Designing an antibody Fv against a Neglectibacter heavy-metal-associated domain-containing protein

Target sequence: MFGKKDRQEIKIGINGMHCEMCSARMQKAFLDAKGVLKAEVSLSDKCADIVYDAGKISAKDLKNIVTETGYEPV

Starting Fv, with heavy (HC) and light (LC) chains each numbered sequentially: VH: EVQLVESGGGLVQPGGSLRLSCAASGYTKYLPYFNWVRQAPGKGLEWVGDIHQVLGVTNYNQNFKDRFTISRDKSKNTAYLQMNSLRAEDTAVYYCARLLHNPDIPFMFLYWGQGTLVTVSS VL: DIQMTQSPSSLSASVGDRVTITCRASESLSGENKDFLNWFQQKPGKAPKLLIYSASTLQSGVPSRFSGSGSGTDFTLTISSLQPEDFATYYCHQGKALPMAFGQGTKVEIK

Co-folded model of the target and the binder:
């Protein structure tokens, strides 16, 4: 049996995405992070919808990924 | 002043492997991506891929994804391009380039290294 | 992927001539409020140098004889009075979508 995942969902608003490269880079950064199970980044809605394992990554860590990628979490 | 120095180029036989390095120095805090761009002799510029210096997130031109791997060492402020199964058409000058991290002003490829020559020949 | 096409592939001109290079993208390069089109100059044996970003904004230290115009899919680099040091190859570049792409280049030769 595999270990139990602590699934959580979060929507993070993101300022500073102005192009398809912006949203693509943001989505790749989330999907590559350990503990992120699913990520959908919307350029038009200026947000990310993320499913994650809270035992591996926190909401604060997810917001830090936004900052490190070059954008502002809201 | 930001400086980028490529190294590791040279002569290699078809089917061989080579690892290129790009060492960055100067104030690079706001230059989050290392980019590899190549130029075959007498030809134009071709984007190979990039890596985020802190997060390690990579993006590839799909033409290279299976044979080329981009990595970095945060502590050395250095990126690498591992090239495998090399072919004659991979002969090129390989440039390292950094872009400014500013979502309101897209300064793409603001800083470039001098390039390192890779020659694939029997 | 976005295809970038430059015209002409090469040209010859005299010192003092007005030179125009065009770049066409297969898709619009317009984002929310900017066009993600850049122009680079490359002299023989040297790395490329950024001239113009966001279609029309001159990079610091670039002479004012260089200008960029256009939007959407069609862009133009203009050199208002060609100088001997402008002998180079010029590339447009799209920074809107991955994979990033360059035009095939325009070689400017001095007569």

Every structure and binding outcome here is computed, and none is measured.

1. HC V57 rests against target K28, A29 and D32, while HC H101 lies against target G70 and hydrogen-bonds to its backbone. How does HC V57W with HC H101Q look for binding? Prediction: Poor; binding deteriorates. The variant cannot be placed reliably on the target, so its contacts are unknown. Tryptophan may crowd the helix, or glutamine may fail to replace histidine at G70. The starting design remains the parent.

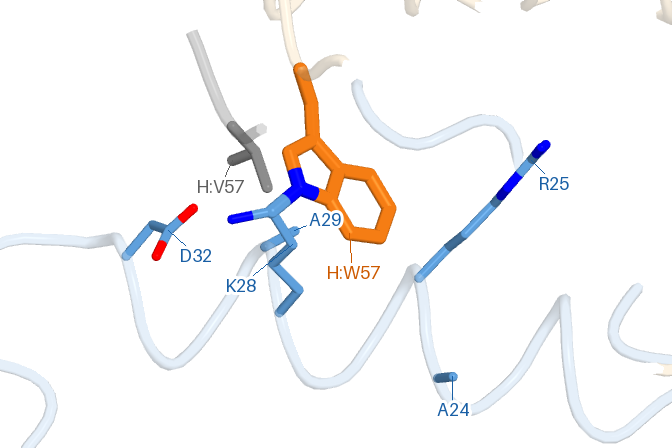
HC V57W near target A24, R25, K28, A29 and D32, with the old side chain gray, the new one orange and target residues blue. In every panel, a dashed line is a polar contact in that particular model; only those that persist from model to model count as bonds in the text.

2. HC Y33 lies against target R25, and HC L55 against target E68. Does HC Y33D with HC L55M compromise binding? Prediction: Yes, binding is compromised. No dependable model of the complex emerges. Aspartate could attract arginine, but it gives up the broad ring that supports R25, which may be the cost. The two edits cannot be judged separately, and neither is kept.

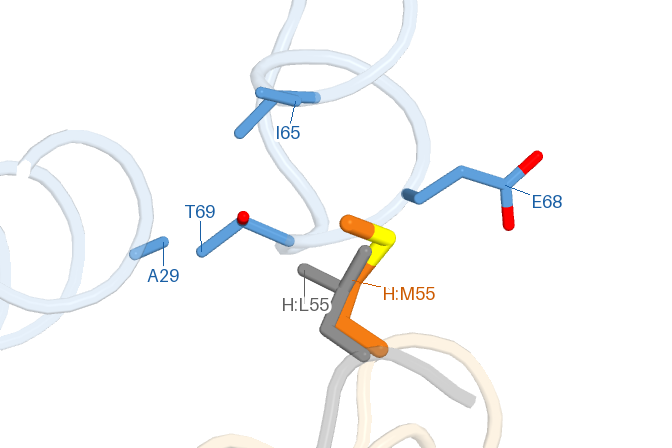
HC L55M beside target A29, I65, E68 and T69.

3. HC L55 contacts target E68, and LC A97 grazes target E20 and M21. Does a variant with HC L55F and LC A97N bind less or more avidly than the parent? Prediction: Less avidly. Its position on the target is uncertain, so contacts offer no explanation. Both side chains grow, and either might fit badly. The parent stays.

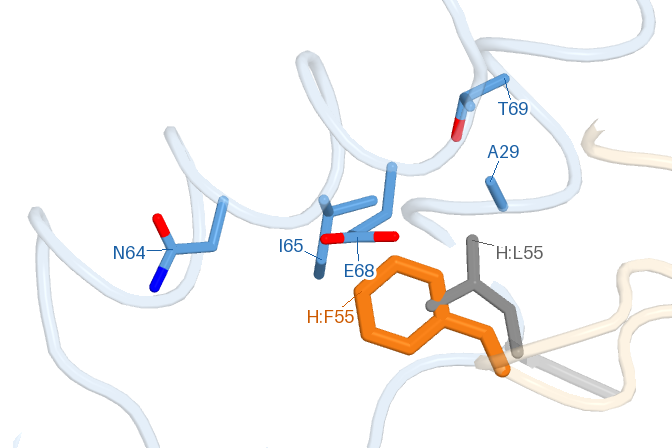
HC L55F with target A29, N64, I65, E68 and T69.

4. HC N59 only brushes target R25 and K28, while HC L55 sits against target E68. Would HC L55F with HC N59D tighten or loosen the grip? Prediction: Loosen it. The bound arrangement is unresolved, so there is no evidence that aspartate reaches either positive residue. Suspicion falls on the rigid phenylalanine shared with round 3, although neither round isolates it. Both edits are dropped.

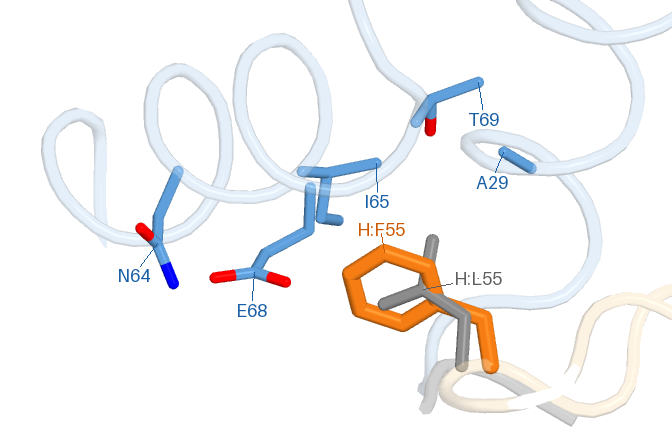
HC L55F among target A29, N64, I65, E68 and T69.

5. LC G31, in CDR-L1, makes glancing contact with target H18. Does LC G31A improve, impair or maintain binding? Prediction: Likely improves. Alanine lightly touches both H18 and C19, and elsewhere HC F107 settles against target R25. The added methyl group may steady the binder's loop, since alanine allows fewer backbone shapes than glycine. This variant becomes the parent.

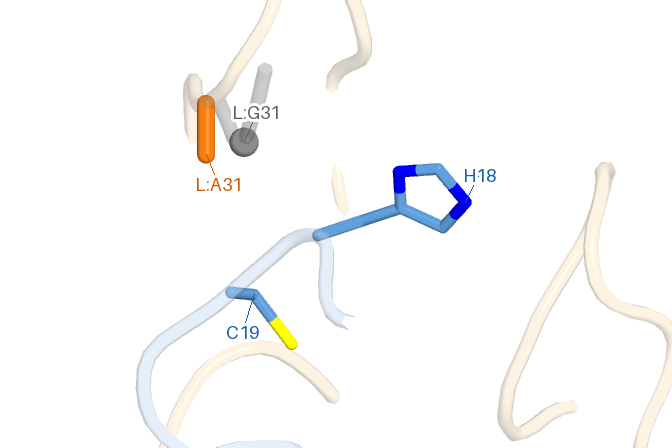
LC G31A next to target H18 and C19.

6. HC H52, in CDR-H2, hydrogen-bonds to the backbone of target E68. How does HC H52N look for binding? Prediction: Very promising; binding improves greatly. Asparagine keeps that bond, and HC V54 now rests against E68. The smaller amide may let the loop sit more snugly on the target helix, though one added contact hardly explains so large a gain. The edit is carried forward.

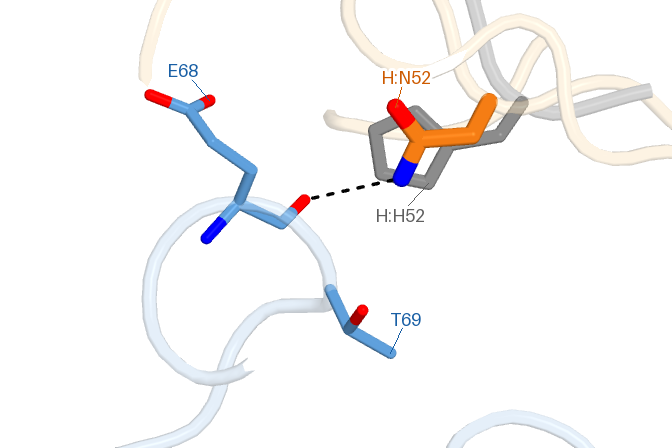
HC H52N with target E68 and T69.

7. HC V54, in the same loop, leans on target E68. Does HC V54A compromise binding? Prediction: It doesn't; it strengthens it. Alanine still contacts E68, so the contacts alone do not explain the gain. A methyl group may be all this spot needs, with branched valine slightly too bulky. The edit joins the parent.

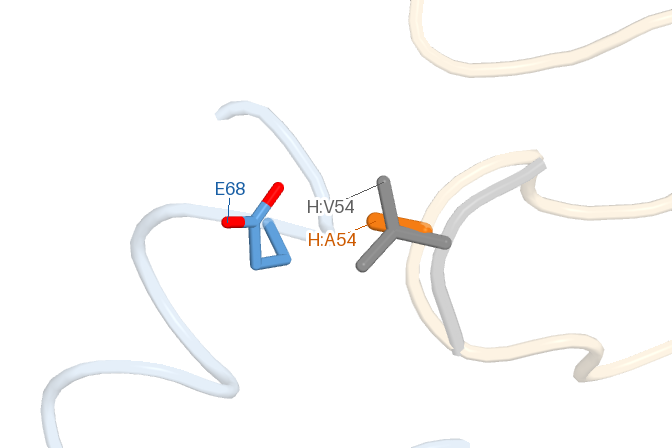
HC V54A beside target E68.

8. HC D50, in CDR-H2, forms a salt bridge with target R25. Does the HC D50Y variant bind less or more avidly than the parent? Prediction: Far less avidly. No trustworthy bound structure is found. Tyrosine removes the negative charge paired with R25 and adds a large ring, so lost attraction, crowding or both are plausible causes. The parent keeps its aspartate.

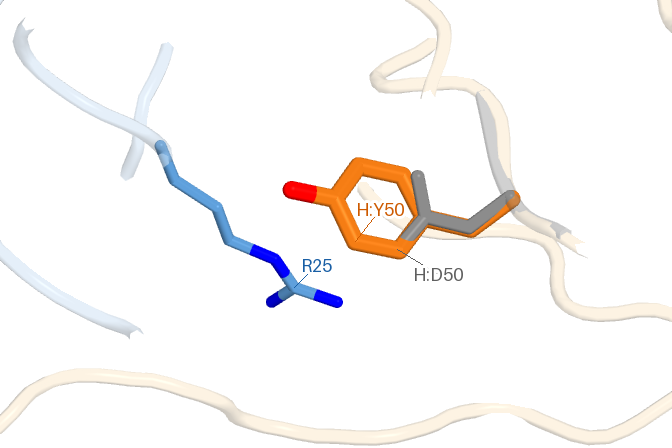
HC D50Y near target R25, with the variant superimposed on the parent's pose.

9. HC T58, in CDR-H2, hydrogen-bonds through its backbone to target K28. Would HC T58Q tighten or loosen the grip? Prediction: Neither, likely. Glutamine makes the same bond. Because the main chain supplies the contact, the side chain probably matters little in this exchange. The parent is unchanged.

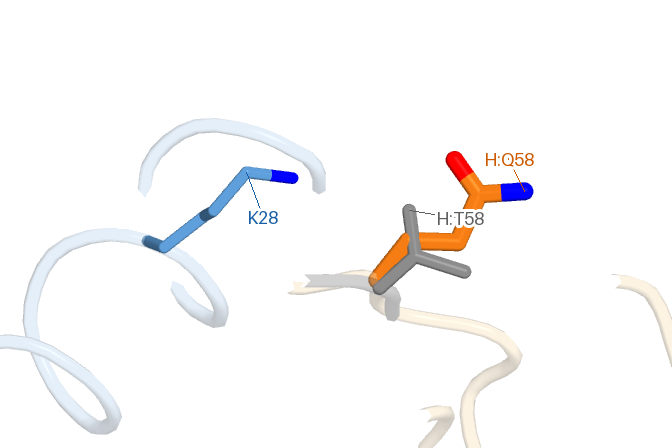
HC T58Q next to target K28.

10. HC N59, also in CDR-H2, is just within reach of target R25 and K28. Does HC N59Q improve, impair or maintain binding? Prediction: Likely maintains. The longer glutamine lies against K28, and HC Y33 gains a hydrogen bond to the backbone of target T69. These contacts may only repay the cost of ordering a flexible side chain and displacing water. The edit is not kept.

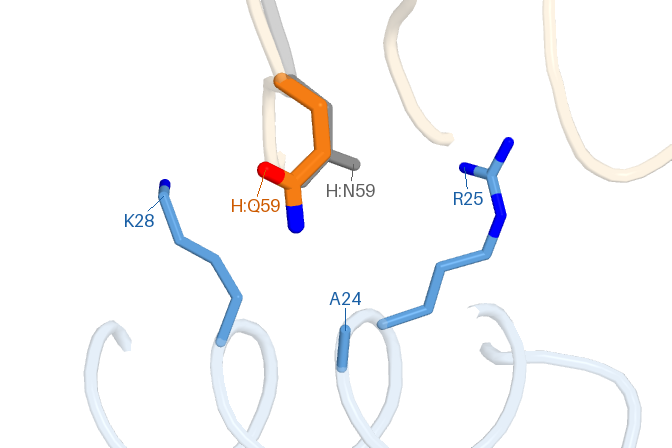
HC N59Q with target A24, R25 and K28.

11. In the parent, HC V57 sits against K28 and A29 on a target helix. How does HC V57T look for binding? Prediction: Unremarkable, with binding about the same. Threonine contacts A29 and target D32, hydrogen-bonding to the latter, but no longer rests on K28. Close to valine in size and shape, it seems to trade one contact for another of similar worth. Valine stays.

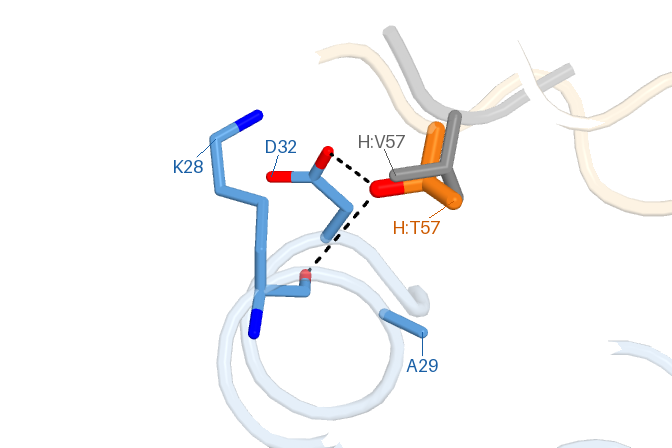
HC V57T beside target K28, A29 and D32.

12. LC A97, in CDR-L3, rests against target E20 in the parent. Does LC A97L compromise binding? Prediction: No, binding is intact and essentially unchanged. Leucine meets the same residue and finds no new partner. Extra hydrocarbon probably has little to gain beside a charged glutamate. The parent retains alanine.

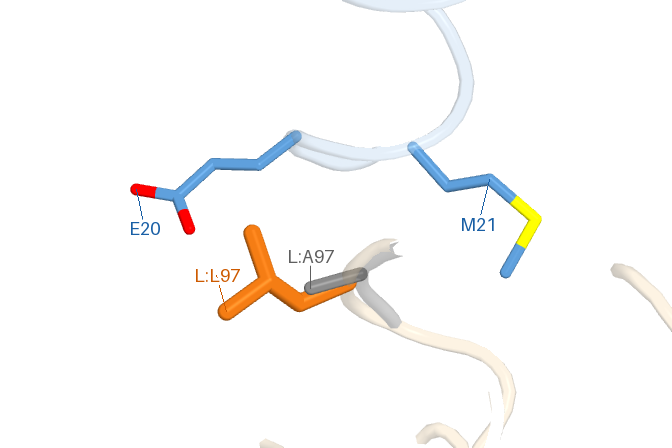
LC A97L near target E20 and M21.

13. In CDR-H3, HC L99 skims target R25, and HC I105 has no lasting contact with the target. Does a variant with HC L99E and HC I105E bind less or more avidly than the parent? Prediction: More avidly. HC E99 forms a salt bridge with R25, HC E105 still has no stable partner, and HC F107 loses its contact with target C19. A second acidic partner for R25, alongside HC D50, is a plausible reason, but neither edit is tested alone. Both pass into the parent.

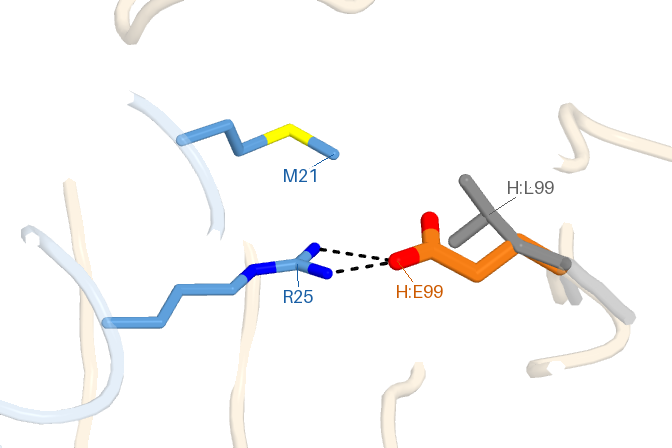
HC L99E with target M21 and R25.

14. HC Y33, in CDR-H1, presses against target R25. Would HC Y33F tighten or loosen the grip? Prediction: Neither, likely. Phenylalanine preserves the contact, suggesting that the ring does the work and the hydroxyl is dispensable. That fits round 2, where the ring is lost along with another change. Tyrosine remains in the parent.

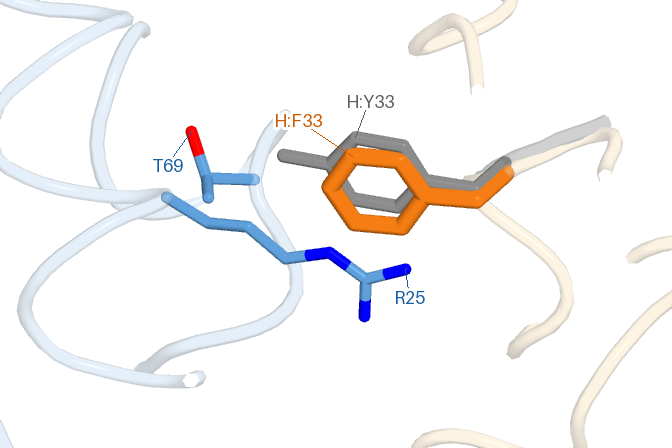
HC Y33F beside target R25 and T69.

15. The backbone of HC P103 hydrogen-bonds to target H18, while LC A97 now only grazes target E20 and M21. Does HC P103T with LC A97H improve, impair or maintain binding? Prediction: Likely maintains. HC T103 has no consistent target contact, whereas LC H97 lies against E20. The loss and gain may cancel, or both may be minor. Neither edit is adopted.

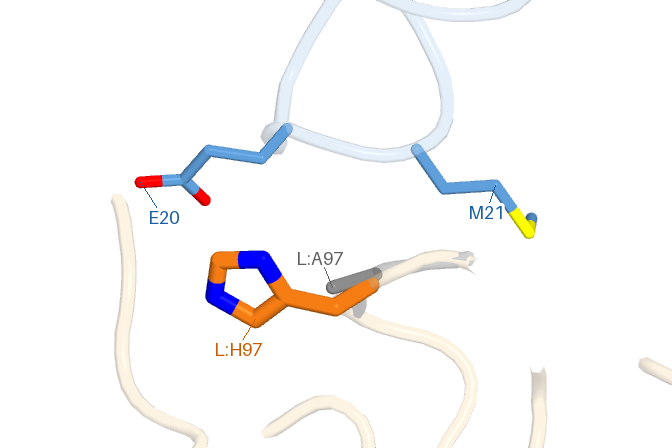
LC A97H next to target E20 and M21.

16. LC F36, in CDR-L1, lies against H18 and C19 in a target loop. How does LC F36M look for binding? Prediction: Unremarkable, with little change in binding. Methionine contacts both residues, so this site appears to accept a sizeable nonpolar side chain with or without a ring. The parent keeps phenylalanine.

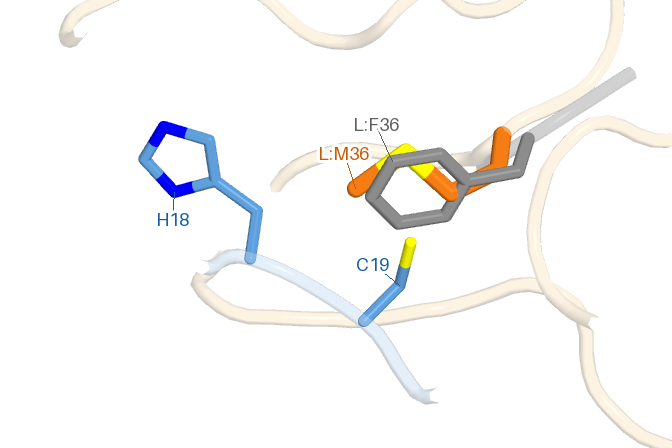
LC F36M with target H18 and C19.

17. LC G95, in CDR-L3, has only faint contact with target C19 and M21. Does LC G95S compromise binding? Prediction: No, binding holds about level. Serine touches the same pair just as lightly. There seems to be room for a small side chain, but no target partner for its hydroxyl. The edit is left out.

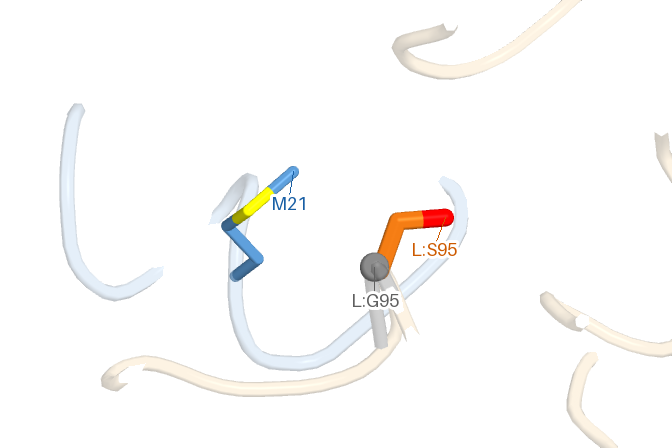
LC G95S near target M21.

The best design overall comes from round 13 and carries LC G31A with HC H52N, V54A, L99E and I105E. It is predicted to bind far better than the starting Fv, and its interface is modelled with confidence.

Final sequence: VH: EVQLVESGGGLVQPGGSLRLSCAASGYTKYLPYFNWVRQAPGKGLEWVGDINQALGVTNYNQNFKDRFTISRDKSKNTAYLQMNSLRAEDTAVYYCARELHNPDEPFMFLYWGQGTLVTVSS VL: DIQMTQSPSSLSASVGDRVTITCRASESLSAENKDFLNWFQQKPGKAPKLLIYSASTLQSGVPSRFSGSGSGTDFTLTISSLQPEDFATYYCHQGKALPMAFGQGTKVEIK

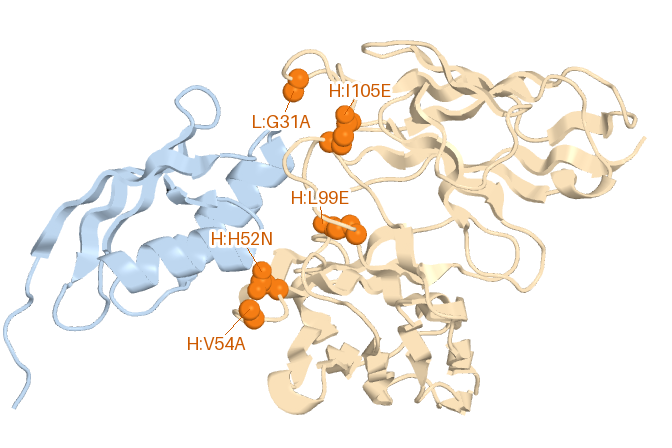
The final complex, with the target pale blue, the binder pale orange and side chains that differ from the start shown as orange spheres.

The predictions favor a binder that surrounds target R25 with negative charge and a ring: acidic HC D50 and E99 for salt bridges, and tyrosine or phenylalanine at HC 33. The case for HC E99 rests on a paired edit with HC I105E. Near target E68, they favor compact side chains, with HC N52 hydrogen-bonding to the target backbone and HC A54 fitting alongside. HC L55 adds nonpolar contact with target I65 and E68. Valine or threonine suits HC 57 against the helix bearing target A29 and D32, while the HC 58 backbone holds target K28.

On the light chain, the models favor alanine over glycine at LC 31 and accept phenylalanine or methionine at LC 36, beside target H18 and C19. Acidic LC E32 engages target H18 and K46, the LC K96 backbone bonds to target E20 and M21, and nonpolar LC L98 and M100 rest against M21, although no round tests these positions.

The predictions argue most strongly against trading HC D50 for a bulky neutral residue. Larger aromatics at HC 55 or 57 and loss of the HC 33 ring also call for caution, though that evidence comes only from paired edits. The larger side chains tried at HC 58, HC 59, LC 95 and LC 97 bring no predicted gain, even when they add contacts.